User: The target is ER membrane protein complex subunit 2 from Mesangiospermae.

Target sequence: MVGAAEEAQLNKLENQVDNGGGGAWEYLCLVRKLKVRRSDKVLKHGLSILNDSKNRPKLGAEEWTLYEQVAIAAMDCQSLDAAKVKLPSF

Starting minibinder: SRLSEEEIMERLRELLRQIVSLLRQIHESQKELRENGGGGKGKELRKRIKEAKKELKKVKKEWNRMVVENGENERKAAEFLEEADELTS

Structure prediction before any mutation:
Amino acid sequence: MVGAAEEAQLNKLENQVDNGGGGAWEYLCLVRKLKVRRSDKVLKHGLSILNDSKNRPKLGAEEWTLYEQVAIAAMDCQSLDAAKVKLPSF
Amino acid sequence: SRLSEEEIMERLRELLRQIVSLLRQIHESQKELRENGGGGKGKELRKRIKEAKKELKKVKKEWNRMVVENGENERKAAEFLEEADELTS
């Protein structure tokens, strides 16, 4: 279970990244460490790194860790959206 | 007897992790084969790649079996995996 201090740290870093202040990789690492979902933010910021052809190769082996994290977040986001609007027309 | 939506999603997450792990194994083995495959390790590396590809096919079949007709979300996750799969082909 995540404590209040860890939650505050995560929220602060998330706000920093959301506002363009950098730290997307650190945020994604912290999400994994704390074992929380934050699927919409993980997807947004993870894709930001994966779509950055200049910096993506610098991850090395950790690129695969990011792929896994982002793929799971993408599935989670789409499942949540589908649950809200799932209709037979899909 | 029937799985809830959350149980289905958790199983799909587990399968997705397995797929990414296998794609990584294939990619790293193919890279090793290109860089060091002339030594005594080449036969073993080709065997690892073949077995990982076989296992990947099994896991993809299980994925398809578990997929509820949802479409877009599971398709987007599969698109990430197809891109990585192409890097290992």

Reply: All structures and binding outcomes here are computed predictions, not measurements.

User: The starting design is the template. Its Arg13 touches target Ile72 and Met75 and pairs with Asp76, while its Arg17 meets target Ile72 and pairs with Glu68. Does R13W/R17W impair binding?

Reply: Yes, predicted binding is severely impaired. The mutant has no reliable placement, plausibly because tryptophan cannot form either salt bridge.

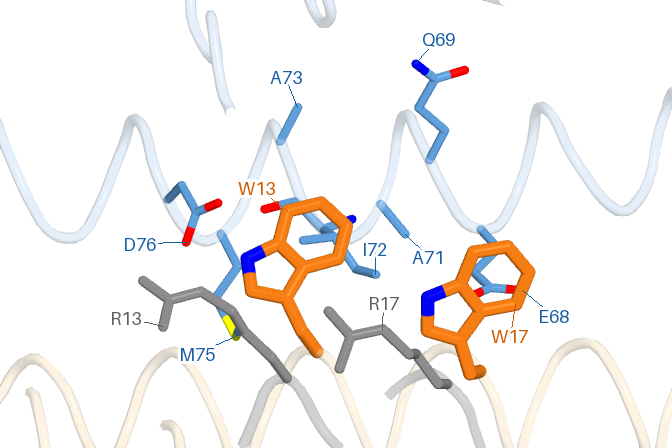
R13W/R17W near target Glu68, Ile72, Met75 and Asp76, with old side chains gray, new ones orange and target residues blue. These views use one predicted model apiece and draw its polar contacts as dashes; the text counts only contacts that most of the models share.

User: Binder Val20 rests against target Glu68, and binder Asn73 against target Gln78. Would ordering V20K/N73H give me a better binder?

Reply: No, a worse one is predicted. Lys20 pairs with target Glu68, but His73 loses contact and the binder sits differently. A new salt bridge need not mean a net gain.

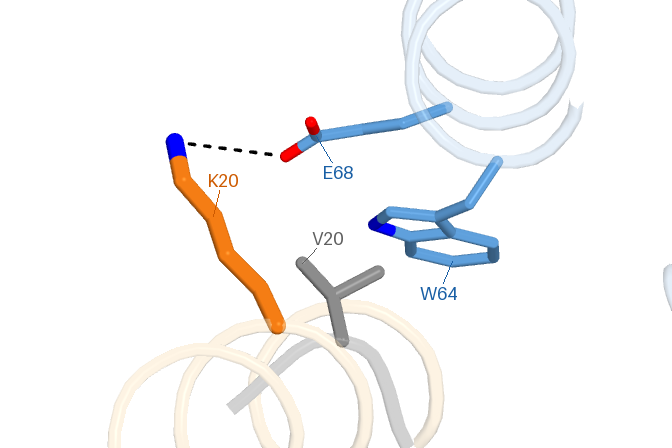
V20K beside target Trp64 and Glu68.

User: R13Y/H27V replaces the arginine paired with target Asp76 and a histidine against target Trp64. I need something at least as good as the template. Does this clear that bar?

Reply: No, it is predicted to fall short. Its placement is uncertain, and either lost interaction could be responsible.

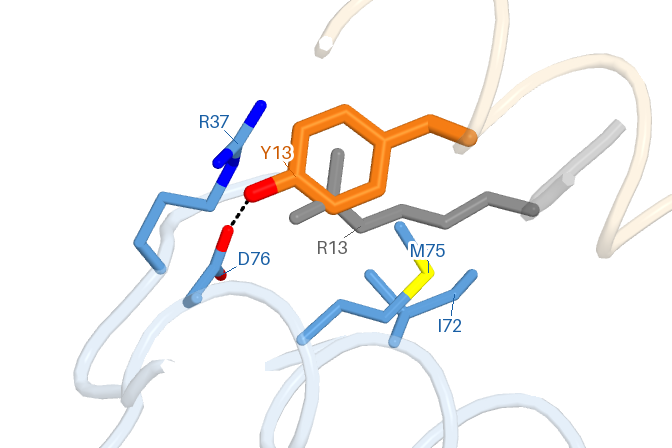
R13Y with target Arg37, Ile72, Met75 and Asp76.

User: Binder Glu69, in helix 2, has no lasting target contact. Should E69F bind worse than the template?

Reply: No, about the same is expected. Although the binder shifts, Phe69 also stays off the target, which may explain the tolerance. The template stands.

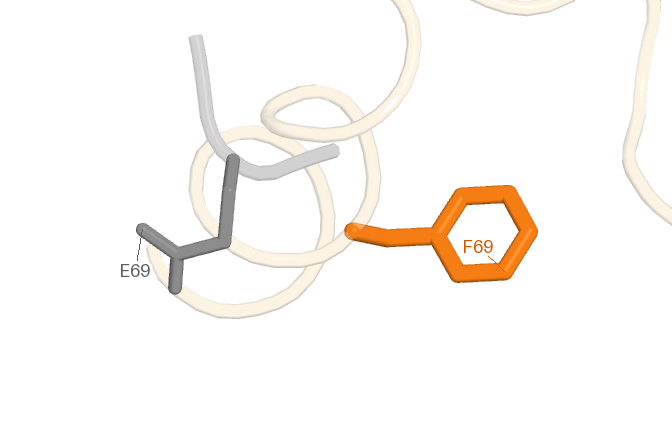
E69F, with no target residue close enough to draw.

User: Binder Leu16 lies against target Ala71, Ile72 and Met75, and binder Glu83 grazes target Arg56 and Tyr67. Should L16H/E83T be avoided?

Reply: Yes, predicted binding drops sharply. No dependable complex emerges. Polar histidine probably suits that hydrophobic patch poorly, though neither edit is isolated.

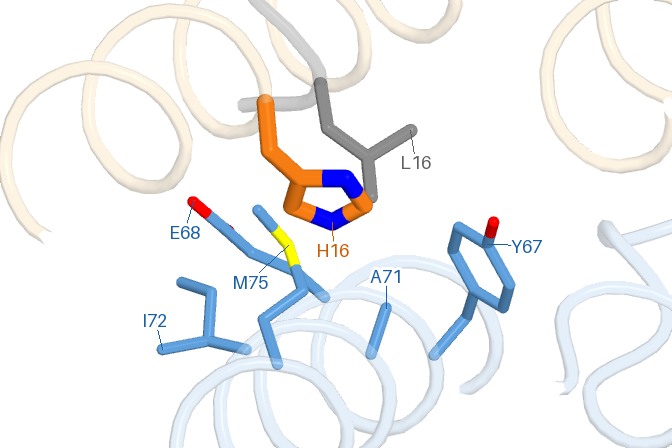
L16H facing target Ala71, Ile72 and Met75.

User: Binder Met9, in helix 1, touches target Met75 and Ser79. Is M9L predicted to strengthen or weaken binding?

Reply: It is predicted to weaken it greatly, leaving no convincing placement. Branched leucine may lack the reach and flexibility of methionine.

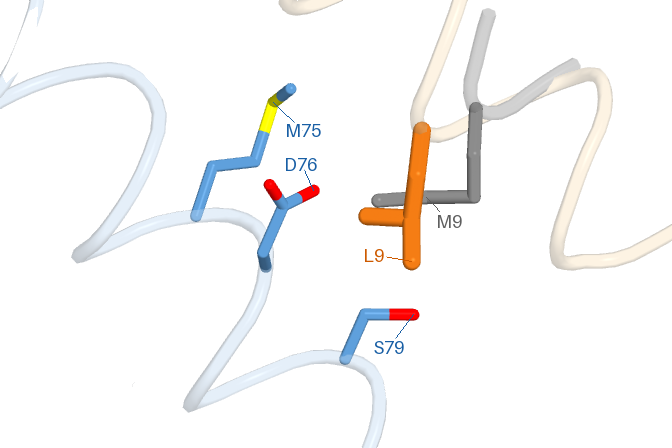
M9L near target Met75, Asp76 and Ser79.

User: Binder Glu72, in a loop, has no stable partner, and Glu83 in helix 3 only brushes target Arg56 and Tyr67. Does E72V/E83F impair binding?

Reply: No, predicted binding improves greatly, and this becomes the template. The binder shifts, with Phe83 against target Val70, Ala74 and Phe90 and Val72 still free. Covering that nonpolar patch is a likely reason, though the edits come together.

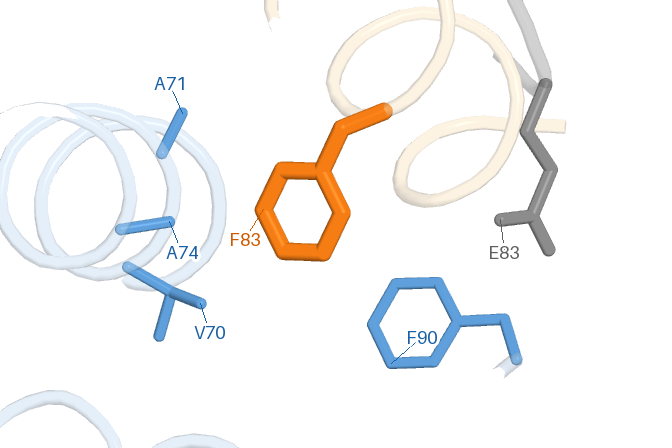
E83F with target Val70, Ala71, Ala74 and Phe90.

User: Binder Arg2 makes no persistent contact. Would ordering R2P give me a better binder?

Reply: No, an equivalent one is predicted, so the template stays. Pro2 also lies off the interface, in a terminal loop that probably tolerates proline.

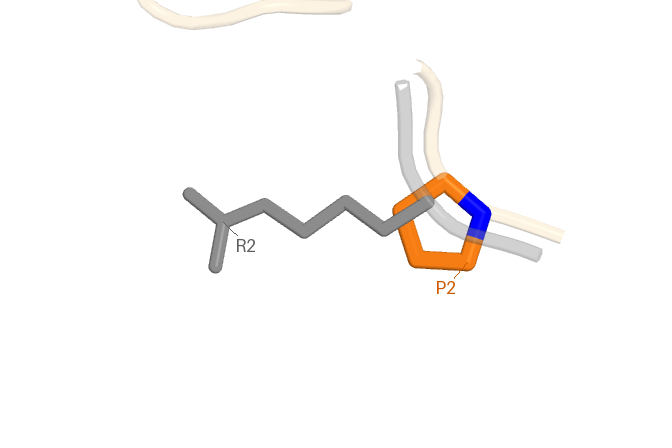
R2P, with no target residue nearby.

User: Neither Glu5 nor Lys41 of the binder holds on to the target. Is E5H/K41N at least as good as the template?

Reply: No, it falls short in the prediction. Neither new residue engages, but the binder shifts and its Thr88 leaves target Trp64 and Tyr67. The contacts offer no direct cause.

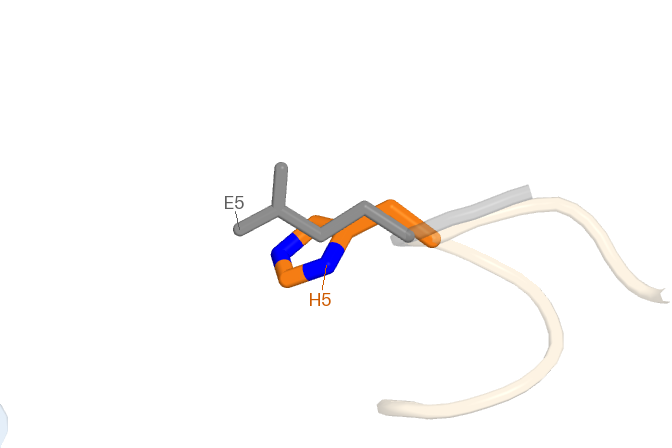
E5H, with no target residue in range.

User: Binder Lys76 skims target Gln78 and Ala83, while binder Leu87 nestles against target Leu50, Tyr67, Val70 and Phe90. Should K76L/L87R bind worse than the template?

Reply: Yes, worse binding is expected. Leu76 meets target Ala74, and Arg87 pairs with target Glu63 but approaches the like charge of Arg56. The salt bridge probably cannot repay the lost hydrophobic packing.

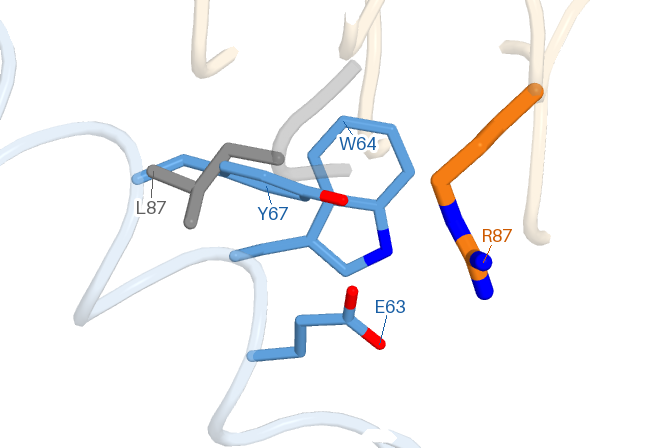
L87R near target Glu63, Trp64 and Tyr67.

User: Binder Phe80 touches target Ala74, Met75, Gln78 and Leu80, while binder Arg2 is free. Should R2P/F80I be avoided?

Reply: No, it boosts predicted binding and becomes the template. Ile80 keeps the first three partners and trades target Leu80 for target Leu87. Since R2P alone is neutral, the gain likely comes from isoleucine, perhaps through a snugger fit.

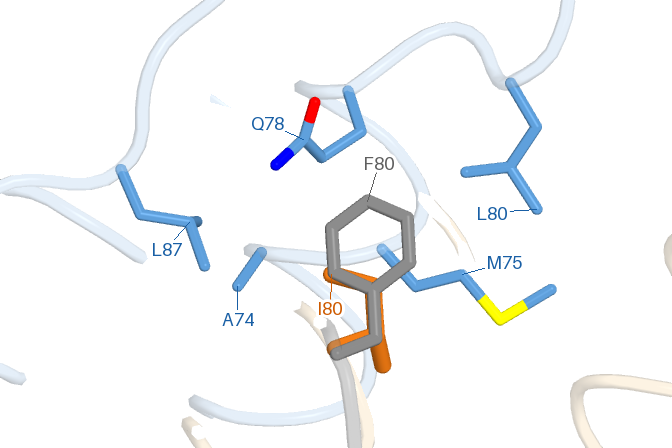
F80I among target Ala74, Met75, Gln78, Leu80 and Leu87.

User: Binder Met9 now contacts target Met75 and Leu80, and binder Thr88 contacts target Trp64 and Tyr67. Does M9L/T88W strengthen or weaken binding?

Reply: It is predicted to weaken it severely. Trp88 keeps both partners, but Leu9 loses target Met75. M9L is the likelier cause, given its effect alone.

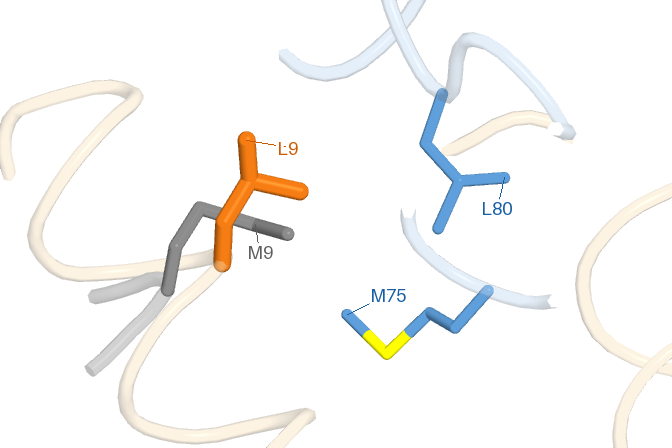
M9L beside target Met75 and Leu80.

User: Binder Leu12 and Arg13 both touch target Met75, and the arginine also meets target Ile72 and Asp76. Does L12F/R13V impair binding?

Reply: Yes, predicted binding is heavily impaired. Phe12 retains target Met75, but Val13 reaches only target Ile72, and binder Glu6 parts from target Arg37. The lost salt bridges probably contribute.

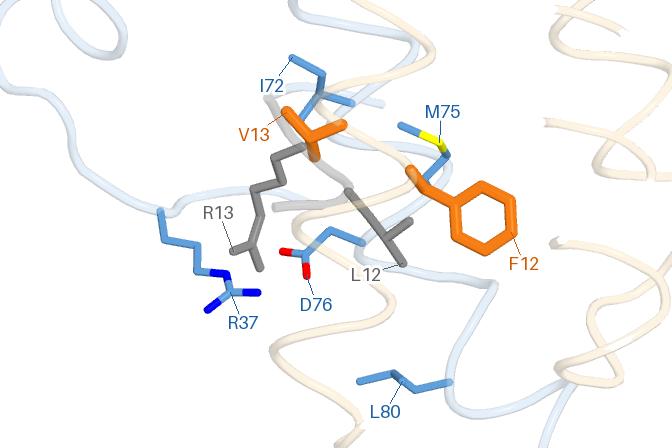
L12F/R13V near target Arg37, Ile72, Met75 and Asp76.

User: R13D/I80Q replaces the partner of target Asp76 and the isoleucine against target Ala74, Met75, Gln78 and Leu87. Would it give me a better binder?

Reply: No, a far worse one is predicted. Asp13 pairs with target Arg37 but faces negative Asp76, and Gln80 hydrogen-bonds to the backbone of target Ala71. Repulsion and reduced hydrophobic contact may outweigh both additions.

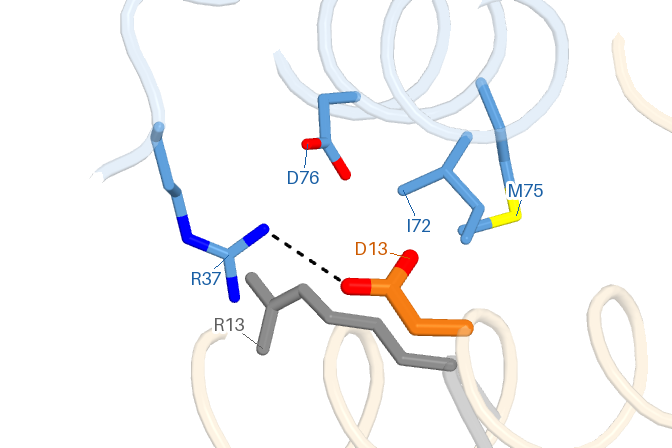
R13D with target Arg37, Ile72, Met75 and Asp76.

User: Binder Arg13 pairs with target Asp76, and binder Arg24 lies against target Trp64. Does R13M/R24K at least match the template?

Reply: No, it is predicted to fall far short, with no trustworthy placement. Lysine preserves its position's charge and methionine does not, which suggests position 13 without proving it.

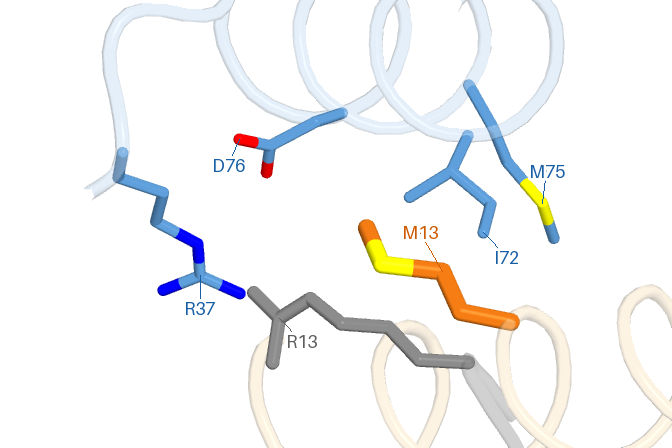
R13M near target Arg37, Ile72, Met75 and Asp76.

User: R24K/L87A changes that arginine on target Trp64 and the leucine against target Leu50, Tyr67, Val70 and Phe90. Should this mutant bind worse?

Reply: Yes, far worse in the prediction. Lys24 still meets target Trp64, while Ala87 touches only target Trp64 and Tyr67. Alanine is probably too small to fill the leucine's place, though Lys24 may share the blame.

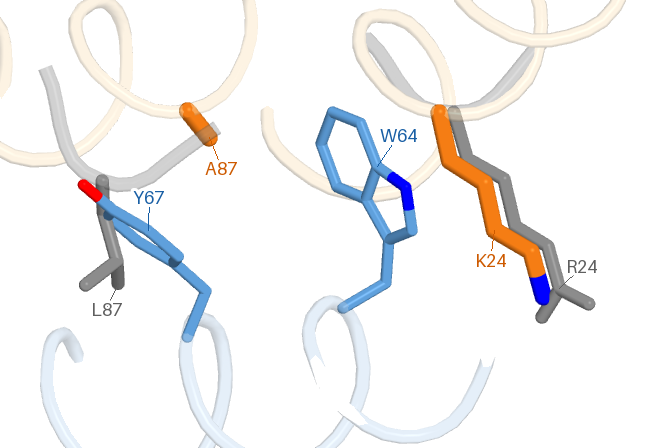
R24K/L87A beside target Trp64 and Tyr67.

User: Binder Lys76 now hydrogen-bonds to the backbone of target Gln78, Ser79 and Ala82, and binder Leu87 occupies its hydrophobic patch. Should K76L/L87K be avoided?

Reply: Yes, predicted binding drops steeply. Leu76 merely touches target Gln78, and Lys87 turns to target Glu63 and Trp64. Losing hydrogen bonds and nonpolar packing likely loosens helix 3.

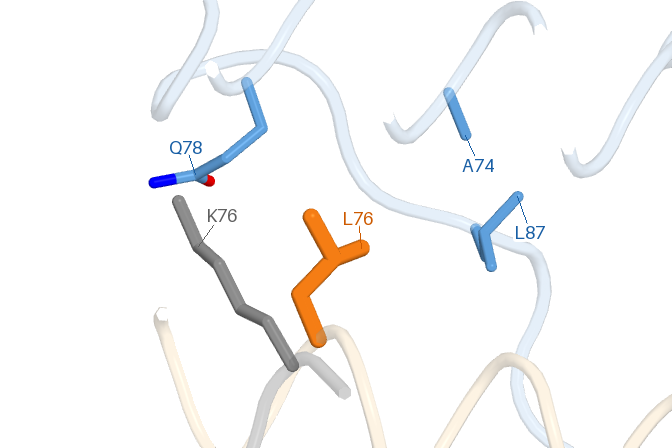
K76L with target Ala74, Gln78 and Leu87.

User: Binder Ala84, in helix 3, has no regular contact. Is A84V predicted to strengthen or weaken binding?

Reply: It is predicted to strengthen it, making this the template. Val84 just grazes target Ala71, which binder Phe83 releases. Valine may fill a small gap, but the contacts explain little.

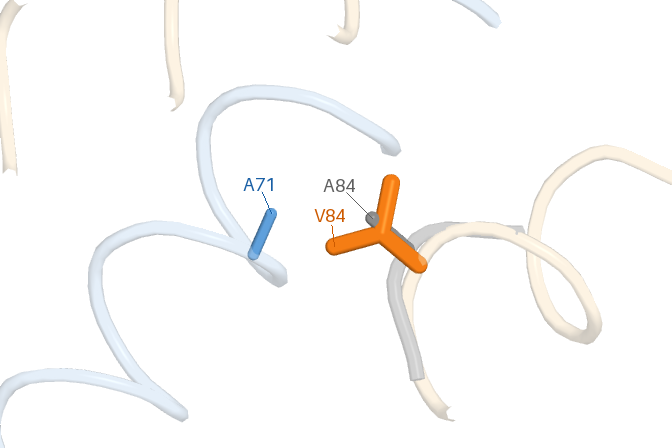
A84V beside target Ala71.

User: Binder His27 leans on target Trp64, and binder Glu79 hydrogen-bonds to target Gln78. Does H27Y/E79F impair binding?

Reply: No, predicted binding is about the same, and the template stays. Tyr27 keeps a ring against target Trp64, while Phe79 meets target Pro88, perhaps offsetting the lost hydrogen bond.

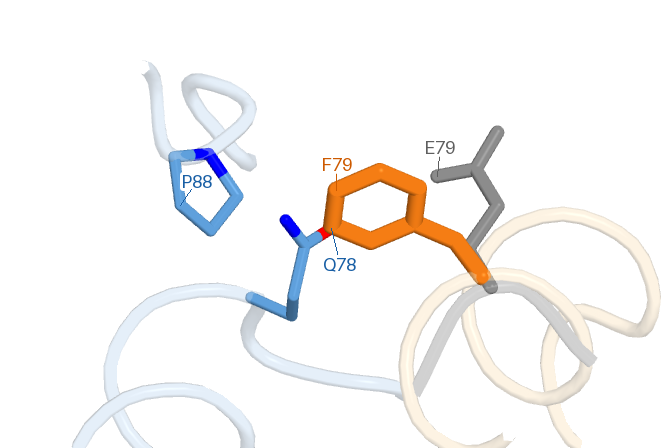
E79F near target Gln78 and Pro88.

User: Which design ranks best overall?

Reply: The one carrying R2P/E72V/F80I/E83F/A84V, predicted to bind far better than the start.

Its sequence: SPLSEEEIMERLRELLRQIVSLLRQIHESQKELRENGGGGKGKELRKRIKEAKKELKKVKKEWNRMVVENGVNERKAAEILEFVDELTS

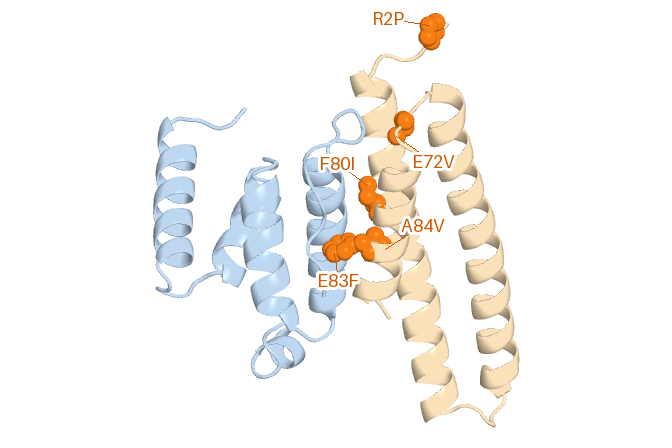
The final complex, with the target pale blue, the binder pale orange and side chains that differ from the start as orange spheres.

User: What does this target want from a binder?

Reply: The predictions favor hydrophobic cover over the target helix from Trp64 to Met75, edged by polar contacts. On binder helix 1, that means flexible Met9 and nonpolar Leu12 and Leu16 around target Met75, with positive Arg13 beside target Asp76. Binder Val20, Leu23, Arg24 and His27 surround target Trp64.

On binder helix 3, they favor aliphatic Ile80, aromatic Phe83, compact Val84 and a full-sized hydrophobe at Leu87, with Lys76 bonding to the backbone of target Gln78.

They disfavor leucine at binder position 9, and every mutant that replaces Arg13, puts histidine at 16, or makes 87 charged or small, although these last cases all involve paired edits. New salt bridges that cost existing packing are not expected to pay.